Reading a nanobody interface on a Listeria DUF1874 protein

The starting design was a 114-residue nanobody that sat against the strands and neighbouring loops of a DUF1874 domain-containing protein from Listeria. All structures and outcomes here were computed by prediction, and none was measured at the bench.

Target sequence: MELAILNSLVCTTEGVYKVERIDVETARKLLKSYHGNWKSYVGHASTANFLSAILKTKIQHSRATFQQRQYQTALCFKLFERVPEKTYYTEFDLERVDYTFFLMKKID

Starting binder: QVQLVESGGGLVQVGGSLRLSCVVSGSISRLNGMGWYRQAPGKRREMVADIFSNGETLYAGSVKGRFTISRDNAKKTSYLQMNNVKPEDTGVYYCRLGRANSYWGQGTQVTVSS

Structure prediction before any mutation:
Amino acid sequence: MELAILNSLVCTTEGVYKVERIDVETARKLLKSYHGNWKSYVGHASTANFLSAILKTKIQHSRATFQQRQYQTALCFKLFERVPEKTYYTEFDLERVDYTFFLMKKID
Amino acid sequence: QVQLVESGGGLVQVGGSLRLSCVVSGSISRLNGMGWYRQAPGKRREMVADIFSNGETLYAGSVKGRFTISRDNAKKTSYLQMNNVKPEDTGVYYCRLGRANSYWGQGTQVTVSS
Repeated sequence: MELAILNSLVCTTEGVYKVERIDVETARKLLKSYHGNWKSYVGHASTANFLSAILKTKIQHSRATFQQRQYQTALCFKLFERVPEKTYYTEFDLERVDYTFFLMKKID
Repeated sequence: QVQLVESGGGLVQVGGSLRLSCVVSGSISRLNGMGWYRQAPGKRREMVADIFSNGETLYAGSVKGRFTISRDNAKKTSYLQMNNVKPEDTGVYYCRLGRANSYWGQGTQVTVSS
């Protein structure tokens, strides 16, 4: 089943979810373990570019509507402040924005 | 060079309270990714509490309602108030700063006695 990449921690379908906070290294390994079988639902280009820099993988922006399926995993990116509008982000840029990742799995 | 120093650990009775402090020193412009982790013997280090730049907090389920994280940016200090402690809270408590490139303290021991 396809990994969903979201820019929020939000339940899109009724059900029971398991949510775990994960670090950046775990998020990178997870993404790599899917071998490209993932889809972005990140709607803003600057957020997608910022997330690409963090995950070291090209994350496209997309206007697709997401509805989480039973047993589907979502990698949720949560920002605690606004991302500066840039095309390219340096390591210094990444350190100046507070964020976290969650894994959200629909178990029912 | 950035250093994190934890203090306030020690022996505490079940149901008691303890306050941990973490002072950040050195050349650092932002206190992003501030939090507390703990490790019991033979177990992996686990998240206890995080505090974010906008003031939001996140707690492990096992400590929610009993522990409170806070910070004082002027003093570059993070606090963990531990109330109603339980034997399972025993472990070494580590302060953390950062996200992809994290800094860690050396840890402070908390031992909960019955």

Numbering runs sequentially along each chain rather than by an antibody scheme. In the binder's CDR1, Arg30 formed a salt bridge with target Glu81, and Asn32 hydrogen-bonded to the backbone of target Glu95. In CDR2, Phe52 lay against target Phe80, Asp98 and Thr100, while Asp50 and Glu56 paired with target Arg21 and Lys78, respectively. In CDR3, Arg99 bridged to target Asp98, although both it and binder Arg96 stood near the like-charged target Arg21.

Each step was compared with the baseline, the best design up to that point. All swaps refer to the binder.

1. With p.Asn54Ile in CDR2 and p.Asn101His in CDR3, the design was predicted to bind worse. Ile54 rested on target Phe80 just as asparagine had, so the greasier side chain found no new partner. His101 lost a faint contact with target Glu91 and Glu95. These small differences did little to explain the result, and the starting design remained the baseline.

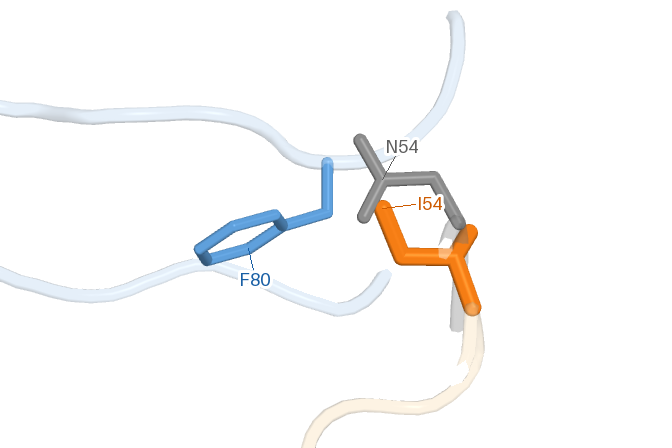
The p.Asn54Ile swap beside target Phe80, with the old side chain gray, the new one orange and target residues blue. Each close-up shows one of several predicted models, with close polar atoms joined by dashes; the description keeps to bonds found in a majority of the models.

2. Combining p.Arg30Ile in CDR1 with p.Asp50Lys in CDR2 made predicted binding far worse. The variant could not be placed reliably, so its contacts were unknown. Isoleucine could not replace the salt bridge to target Glu81, and lysine put a positive charge where aspartate had paired with target Arg21. Either might have been costly, and both were dropped.

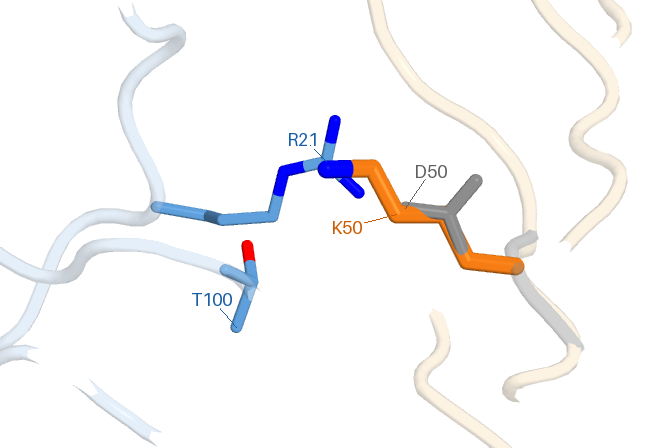
The p.Asp50Lys swap, overlaid on the baseline pose, with target Arg21 and Thr100.

3. The swaps p.Ser29Gln and p.Asn32Tyr in CDR1, with p.Arg96Tyr in CDR3, gave a design predicted to bind worse. Gln29 reached target Phe92, and Tyr96 removed a positive charge near target Arg21. Tyr32, however, leaned on target Glu95 and Arg96 without the backbone hydrogen bond that asparagine had made. That loss may have outweighed the gains, and the baseline stood.

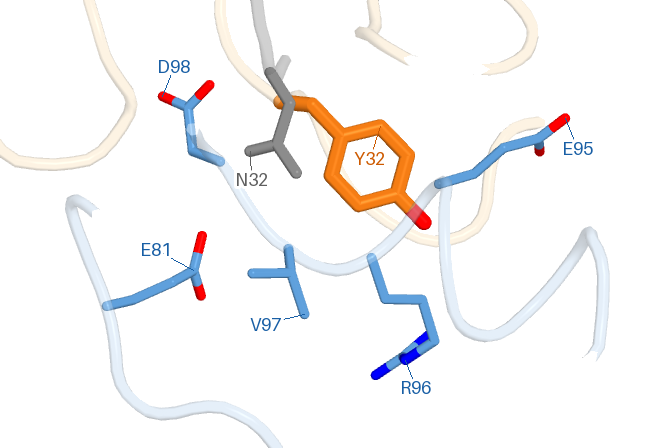
The p.Asn32Tyr swap with target Glu81 and the stretch from Glu95 to Asp98.

4. A variant carrying p.Arg30Asn and p.Arg99Tyr was expected to bind worse. Tyr99 spread over target Arg21, Asp23, Val24, Tyr99 and Thr100 and made new hydrogen bonds. Yet the salt bridges from binder position 30 to target Glu81 and from position 99 to target Asp98 both disappeared. Broader contact apparently did not compensate, and neither swap was kept.

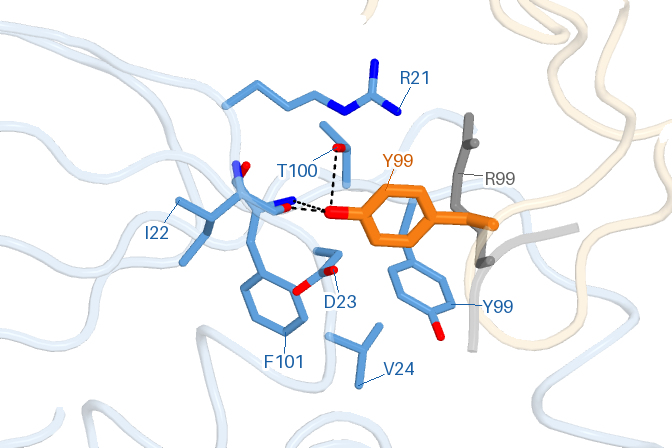
The p.Arg99Tyr swap among target Arg21, Ile22, Asp23, Val24, Tyr99 and Thr100.

5. Predicted binding was far worse for p.Asn32Tyr together with the CDR2 swaps p.Asp50Asn and p.Phe52Asp. No dependable pose emerged, and the set was discarded. Asn50 lacked the charge that had paired with target Arg21. Asp52 replaced a ring that had covered target Phe80 with a small acid near target Asp98, plausibly trading packing for repulsion.

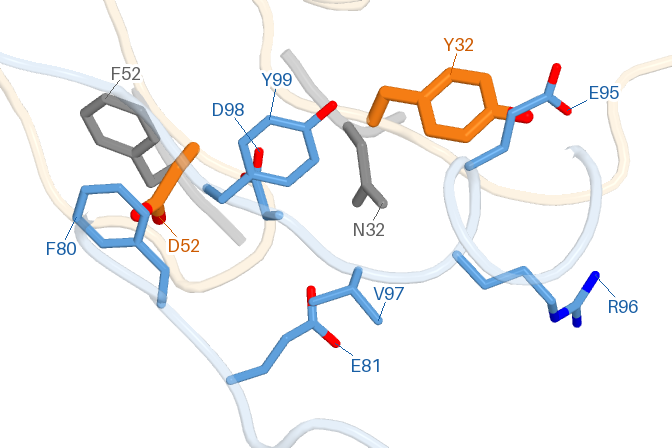
The p.Phe52Asp and p.Asn32Tyr swaps, overlaid on the baseline pose, with target Phe80, Glu81, Glu95 and Asp98.

6. Pairing p.Gly33Pro in CDR1 with p.Leu58Tyr in CDR2 led to worse predicted binding. Tyr58 kept leucine's contacts with target Arg21 and Phe102 and added Phe80. Pro33, like glycine, only grazed target Asp98, while binder Ser53 moved its hydrogen bond from target Glu81 to Asp98. Proline may have constrained the loop unfavorably, but the contacts did not settle the cause. The baseline was unchanged.

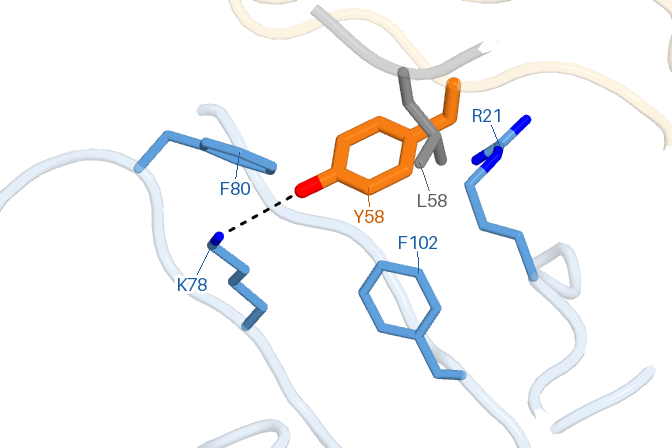
The p.Leu58Tyr swap with target Arg21, Lys78, Phe80 and Phe102.

7. The design with p.Asn32Ser and p.Asn54Ser was predicted to bind worse. Ser32 lost the hydrogen bond to the backbone of target Glu95 and hardly reached Asp98, while Ser54 only brushed target Phe80. Binder Gly33 and Ser53 gained hydrogen bonds to target Asp98, but the serines were probably too short for their own sites. Both asparagines stayed.

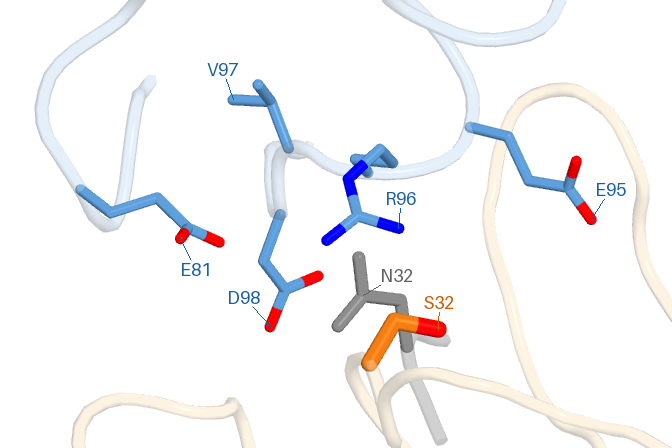
The p.Asn32Ser swap with target Glu81, Glu95, Arg96, Val97 and Asp98.

8. Two adjacent CDR2 swaps, p.Ser53Gly and p.Asn54Leu, were computed to bind far worse as a pair, leaving no trustworthy pose. Ser53 had hydrogen-bonded to target Glu81 and Asp98, and Asn54 had rested on target Phe80. Glycine removed the hydroxyl and may also have loosened the turn. Neither swap was retained.

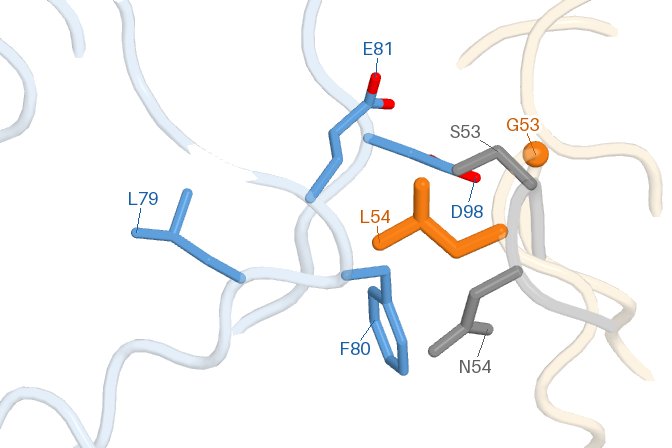
The p.Ser53Gly and p.Asn54Leu swaps, overlaid on the baseline pose, with target Leu79, Phe80, Glu81 and Asp98.

9. Introducing p.Phe52Leu and p.Arg99Ile gave far worse predicted binding, with the binder's placement unresolved. Leucine offered less flat surface than the ring that had lain across target Phe80, Asp98 and Thr100. Isoleucine brought no polar side chain to replace arginine's bonds to target Asp98 and Tyr99. Their separate costs could not be told apart, and the baseline held.

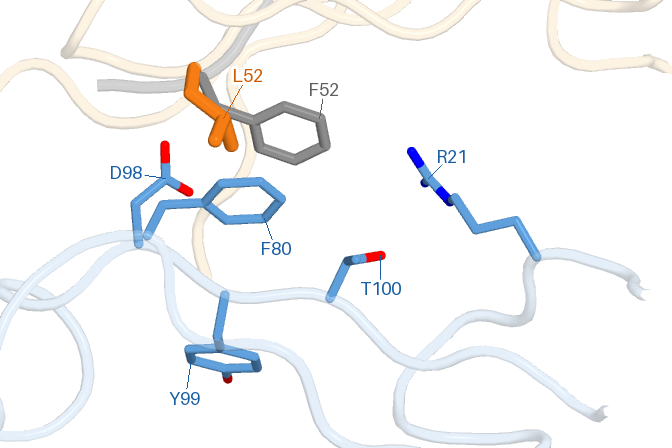
The p.Phe52Leu swap, overlaid on the baseline pose, with target Arg21, Phe80, Asp98, Tyr99 and Thr100.

10. Together, p.Gly33Leu, p.Glu56Ser and p.Leu58Tyr were predicted to bind worse. Leu33 gained a backbone hydrogen bond to target Asp98, and Tyr58 touched target Arg21 and Phe102 as leucine had. Ser56 in CDR2 gave up the salt bridge to target Lys78 and most of the contact with Phe80, a plausible source of the decline. The set was not adopted.

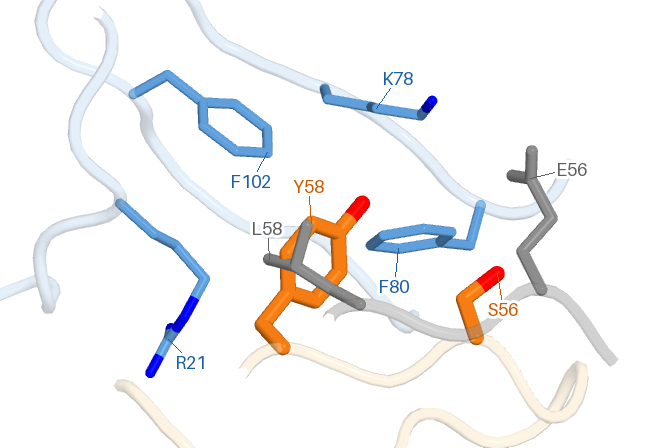
The p.Leu58Tyr and p.Glu56Ser swaps with target Arg21, Lys78, Phe80 and Phe102.

11. With p.Arg30Lys and p.Arg99Ser, the design was predicted to bind better. Lys30 preserved arginine's contacts, including the salt bridge to target Glu81. Ser99 surrendered the bridge to target Asp98, but hydrogen-bonded to the backbone of target Val97 and removed a positive charge near Arg21. Binder Ser29, Asn32 and Gly33 gained hydrogen bonds to target Arg96, Val97 and Asp98, respectively, suggesting that CDR1 had settled closer. This design became the baseline.

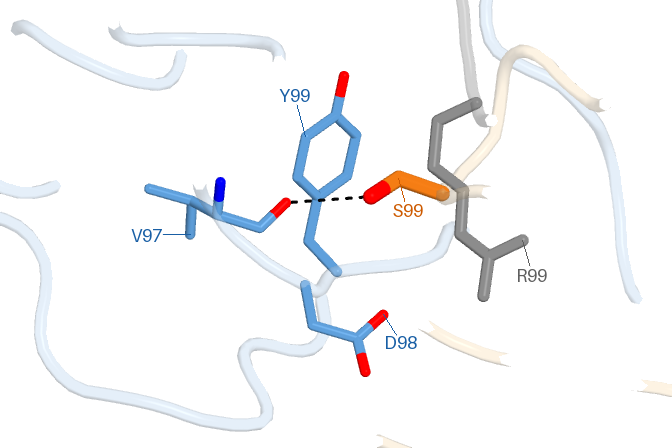
The p.Arg99Ser swap with target Val97, Asp98 and Tyr99.

12. The set p.Ser29Arg, p.Ser99Arg and p.Ser102Ala made predicted binding worse. Arg99 recovered its salt bridge to target Asp98 but lost serine's bond to target Val97. Arg29 lost the backbone hydrogen bond to target Arg96 and brought a like charge close to it, a likely penalty. Binder position 102, in CDR3, made no lasting contact in either form. All the serines stayed.

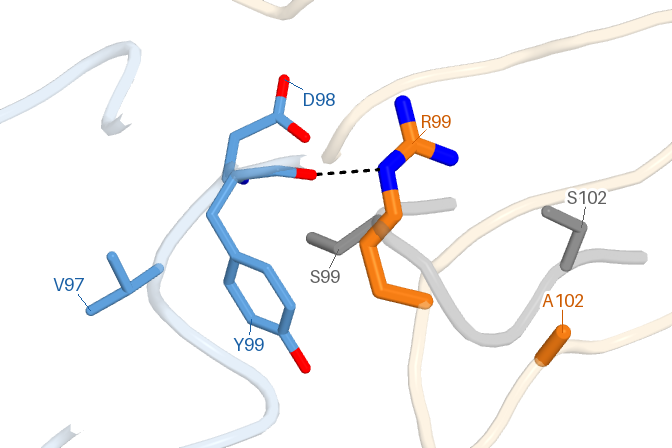
The p.Ser99Arg and p.Ser102Ala swaps with target Val97, Asp98 and Tyr99.

13. A design bearing p.Ser53Asn and p.Glu56Arg was expected to bind far worse. Asn53 kept the backbone hydrogen bond to target Asp98 but lost serine's side-chain bond and packing there. Arg56 still lay on target Phe80, but now faced Lys78 with a like charge instead of a salt bridge. CDR1 also lost bonds to target Arg96 and Val97, so the disturbance seemed to spread. The baseline stood.

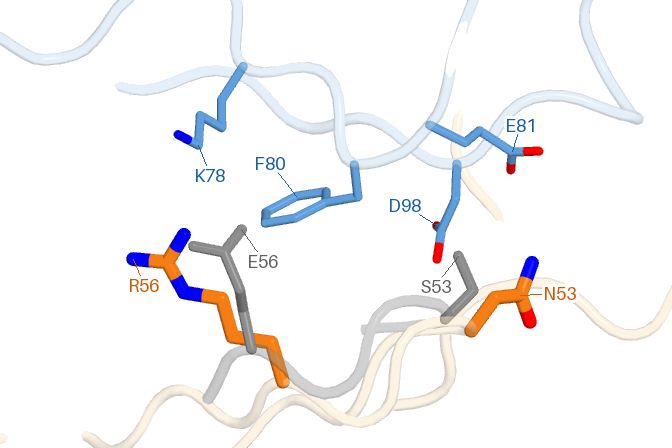
The p.Ser53Asn and p.Glu56Arg swaps with target Lys78, Phe80, Glu81 and Asp98.

14. For p.Ser29Lys with p.Asn54Leu, predicted binding was worse. Lys29 lost serine's packing on target Phe92 and its backbone bond to target Arg96, while Leu54 scarcely met target Phe80. As in steps 3 and 12, a longer side chain at binder position 29 accompanied a decline, hinting that a small one fitted best. Both swaps were dropped.

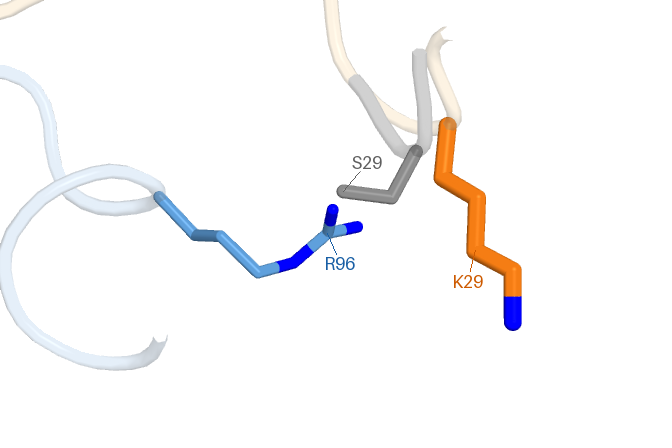
The p.Ser29Lys swap beside target Arg96, with the baseline binder overlaid on the new pose.

15. Combining p.Ser53Asp with p.Ala100Pro in CDR3 produced far worse predicted binding. Pro100 packed on target Val24 and Tyr99, which alanine had only skimmed. Asp53, though, set an acid beside target Asp98 and kept only its backbone bond. Binder Ser29, Asn32 and Ser99 also lost hydrogen bonds to target Arg96 or Val97. Repulsion or a stiffened CDR3 could have been responsible, and the baseline was retained.

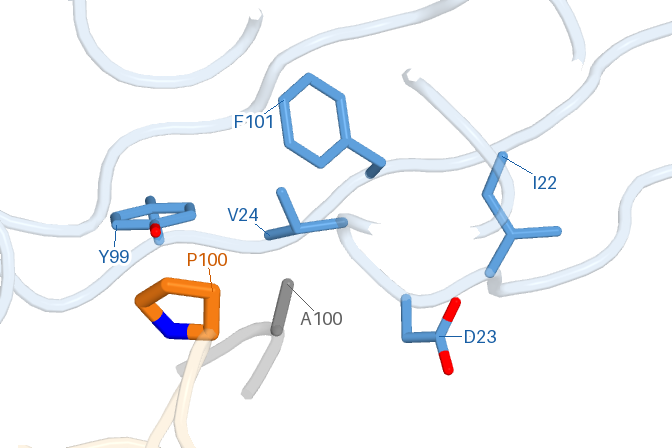
The p.Ala100Pro swap with target Ile22, Asp23, Val24, Tyr99 and Phe101.

16. The pair p.Phe52Tyr and p.Leu58Tyr was predicted to bind better. Tyr52 preserved the ring's packing on target Phe80, Asp98 and Thr100. Tyr58 reached both target Phe80 and Phe102, where leucine had touched only Phe102, probably completing an aromatic cluster. Tyr58 had also appeared in the weaker designs of steps 6 and 10, so its value may have depended on its companions. Both tyrosines entered the baseline.

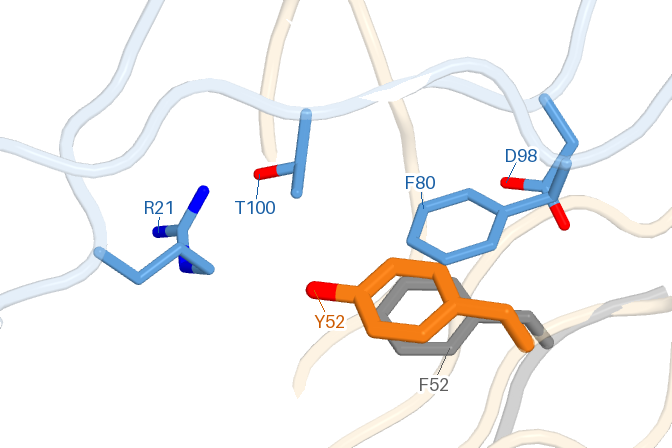
The p.Phe52Tyr swap with target Arg21, Phe80, Asp98 and Thr100.

17. With p.Asn32Arg and the CDR3 swaps p.Gly98Glu and p.Ala100Leu, predicted binding was better. Arg32 formed salt bridges with target Glu95 and Asp98, which asparagine could not, and bonded to the backbone of Val97 and Tyr99. Where glycine had made no lasting contact, Glu98 paired with target Arg21 and hydrogen-bonded to Thr100. Leu100 nestled against target Val24, Glu91, Leu94 and Glu95, trading alanine's backbone bond to Tyr99 for one to Glu95. Binder Ser99 shifted to target Glu95 too. Matched charges and fuller packing probably shared the credit, and all three swaps joined the baseline.

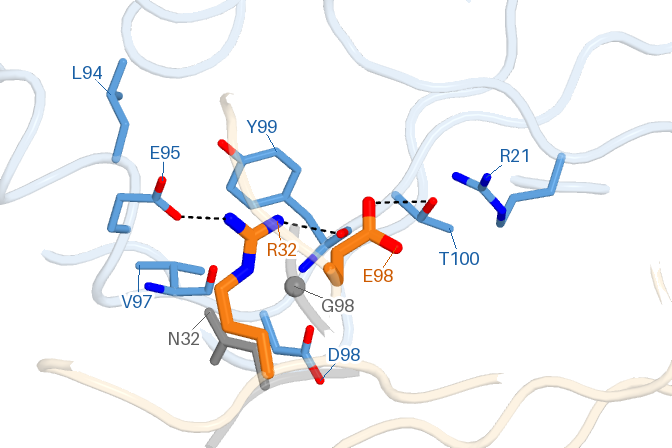
The p.Asn32Arg and p.Gly98Glu swaps with target Arg21, Glu95, Val97, Asp98, Tyr99 and Thr100.

18. The swaps p.Asp50Tyr and p.Ser102Ala left the design predicted to bind far worse, without a credible pose. In the baseline, binder Asp50 had only light contact with target Arg21, as had binder Ser102 with target Asp23, so the contacts did not explain so large a fall. Tyrosine may have crowded the interface or removed useful negative charge. Neither swap was kept.

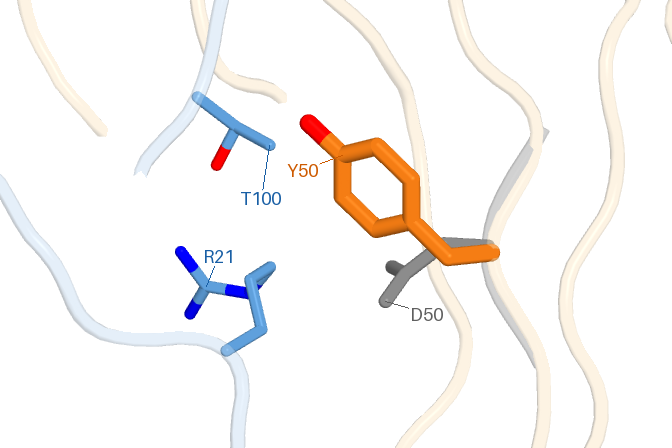
The p.Asp50Tyr swap, overlaid on the baseline pose, with target Arg21 and Thr100.

The best design overall came from step 17 and carried p.Arg30Lys, p.Asn32Arg, p.Phe52Tyr, p.Leu58Tyr, p.Gly98Glu, p.Arg99Ser and p.Ala100Leu. It was predicted to bind far better than the starting design, with a confidently modelled interface.

Final binder: QVQLVESGGGLVQVGGSLRLSCVVSGSISKLRGMGWYRQAPGKRREMVADIYSNGETYYAGSVKGRFTISRDNAKKTSYLQMNNVKPEDTGVYYCRLESLNSYWGQGTQVTVSS

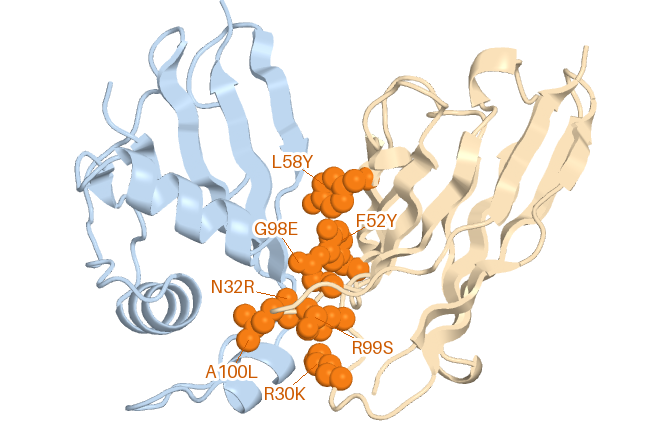
The whole final complex, with the target pale blue, the binder pale orange and side chains that differ from the start as orange spheres.

Because swaps always came in groups, the preference at any single position remained an inference. The predictions favored complementary charges: binder Lys30 against target Glu81, Arg32 against target Glu95 and Asp98, Glu56 against target Lys78, and Glu98 against target Arg21. They also favored aromatic rings at binder positions 52 and 58 around target Phe80 and Phe102, and leucine at binder position 100 against target Val24 and Leu94. Small residues suited binder positions 29, 33, 53 and 99, which hydrogen-bonded along the target's Glu95 to Asp98 stretch.

The predictions disfavored replacing binder Asp50 or Ser53, since every design that did so was computed to bind far worse, and they gave no support to replacing binder Asn54. They also argued against losing the ring at binder position 52, adding positive charge beside target Arg21, Lys78 or Arg96, and gaining surface contact at the expense of well-placed polar bonds.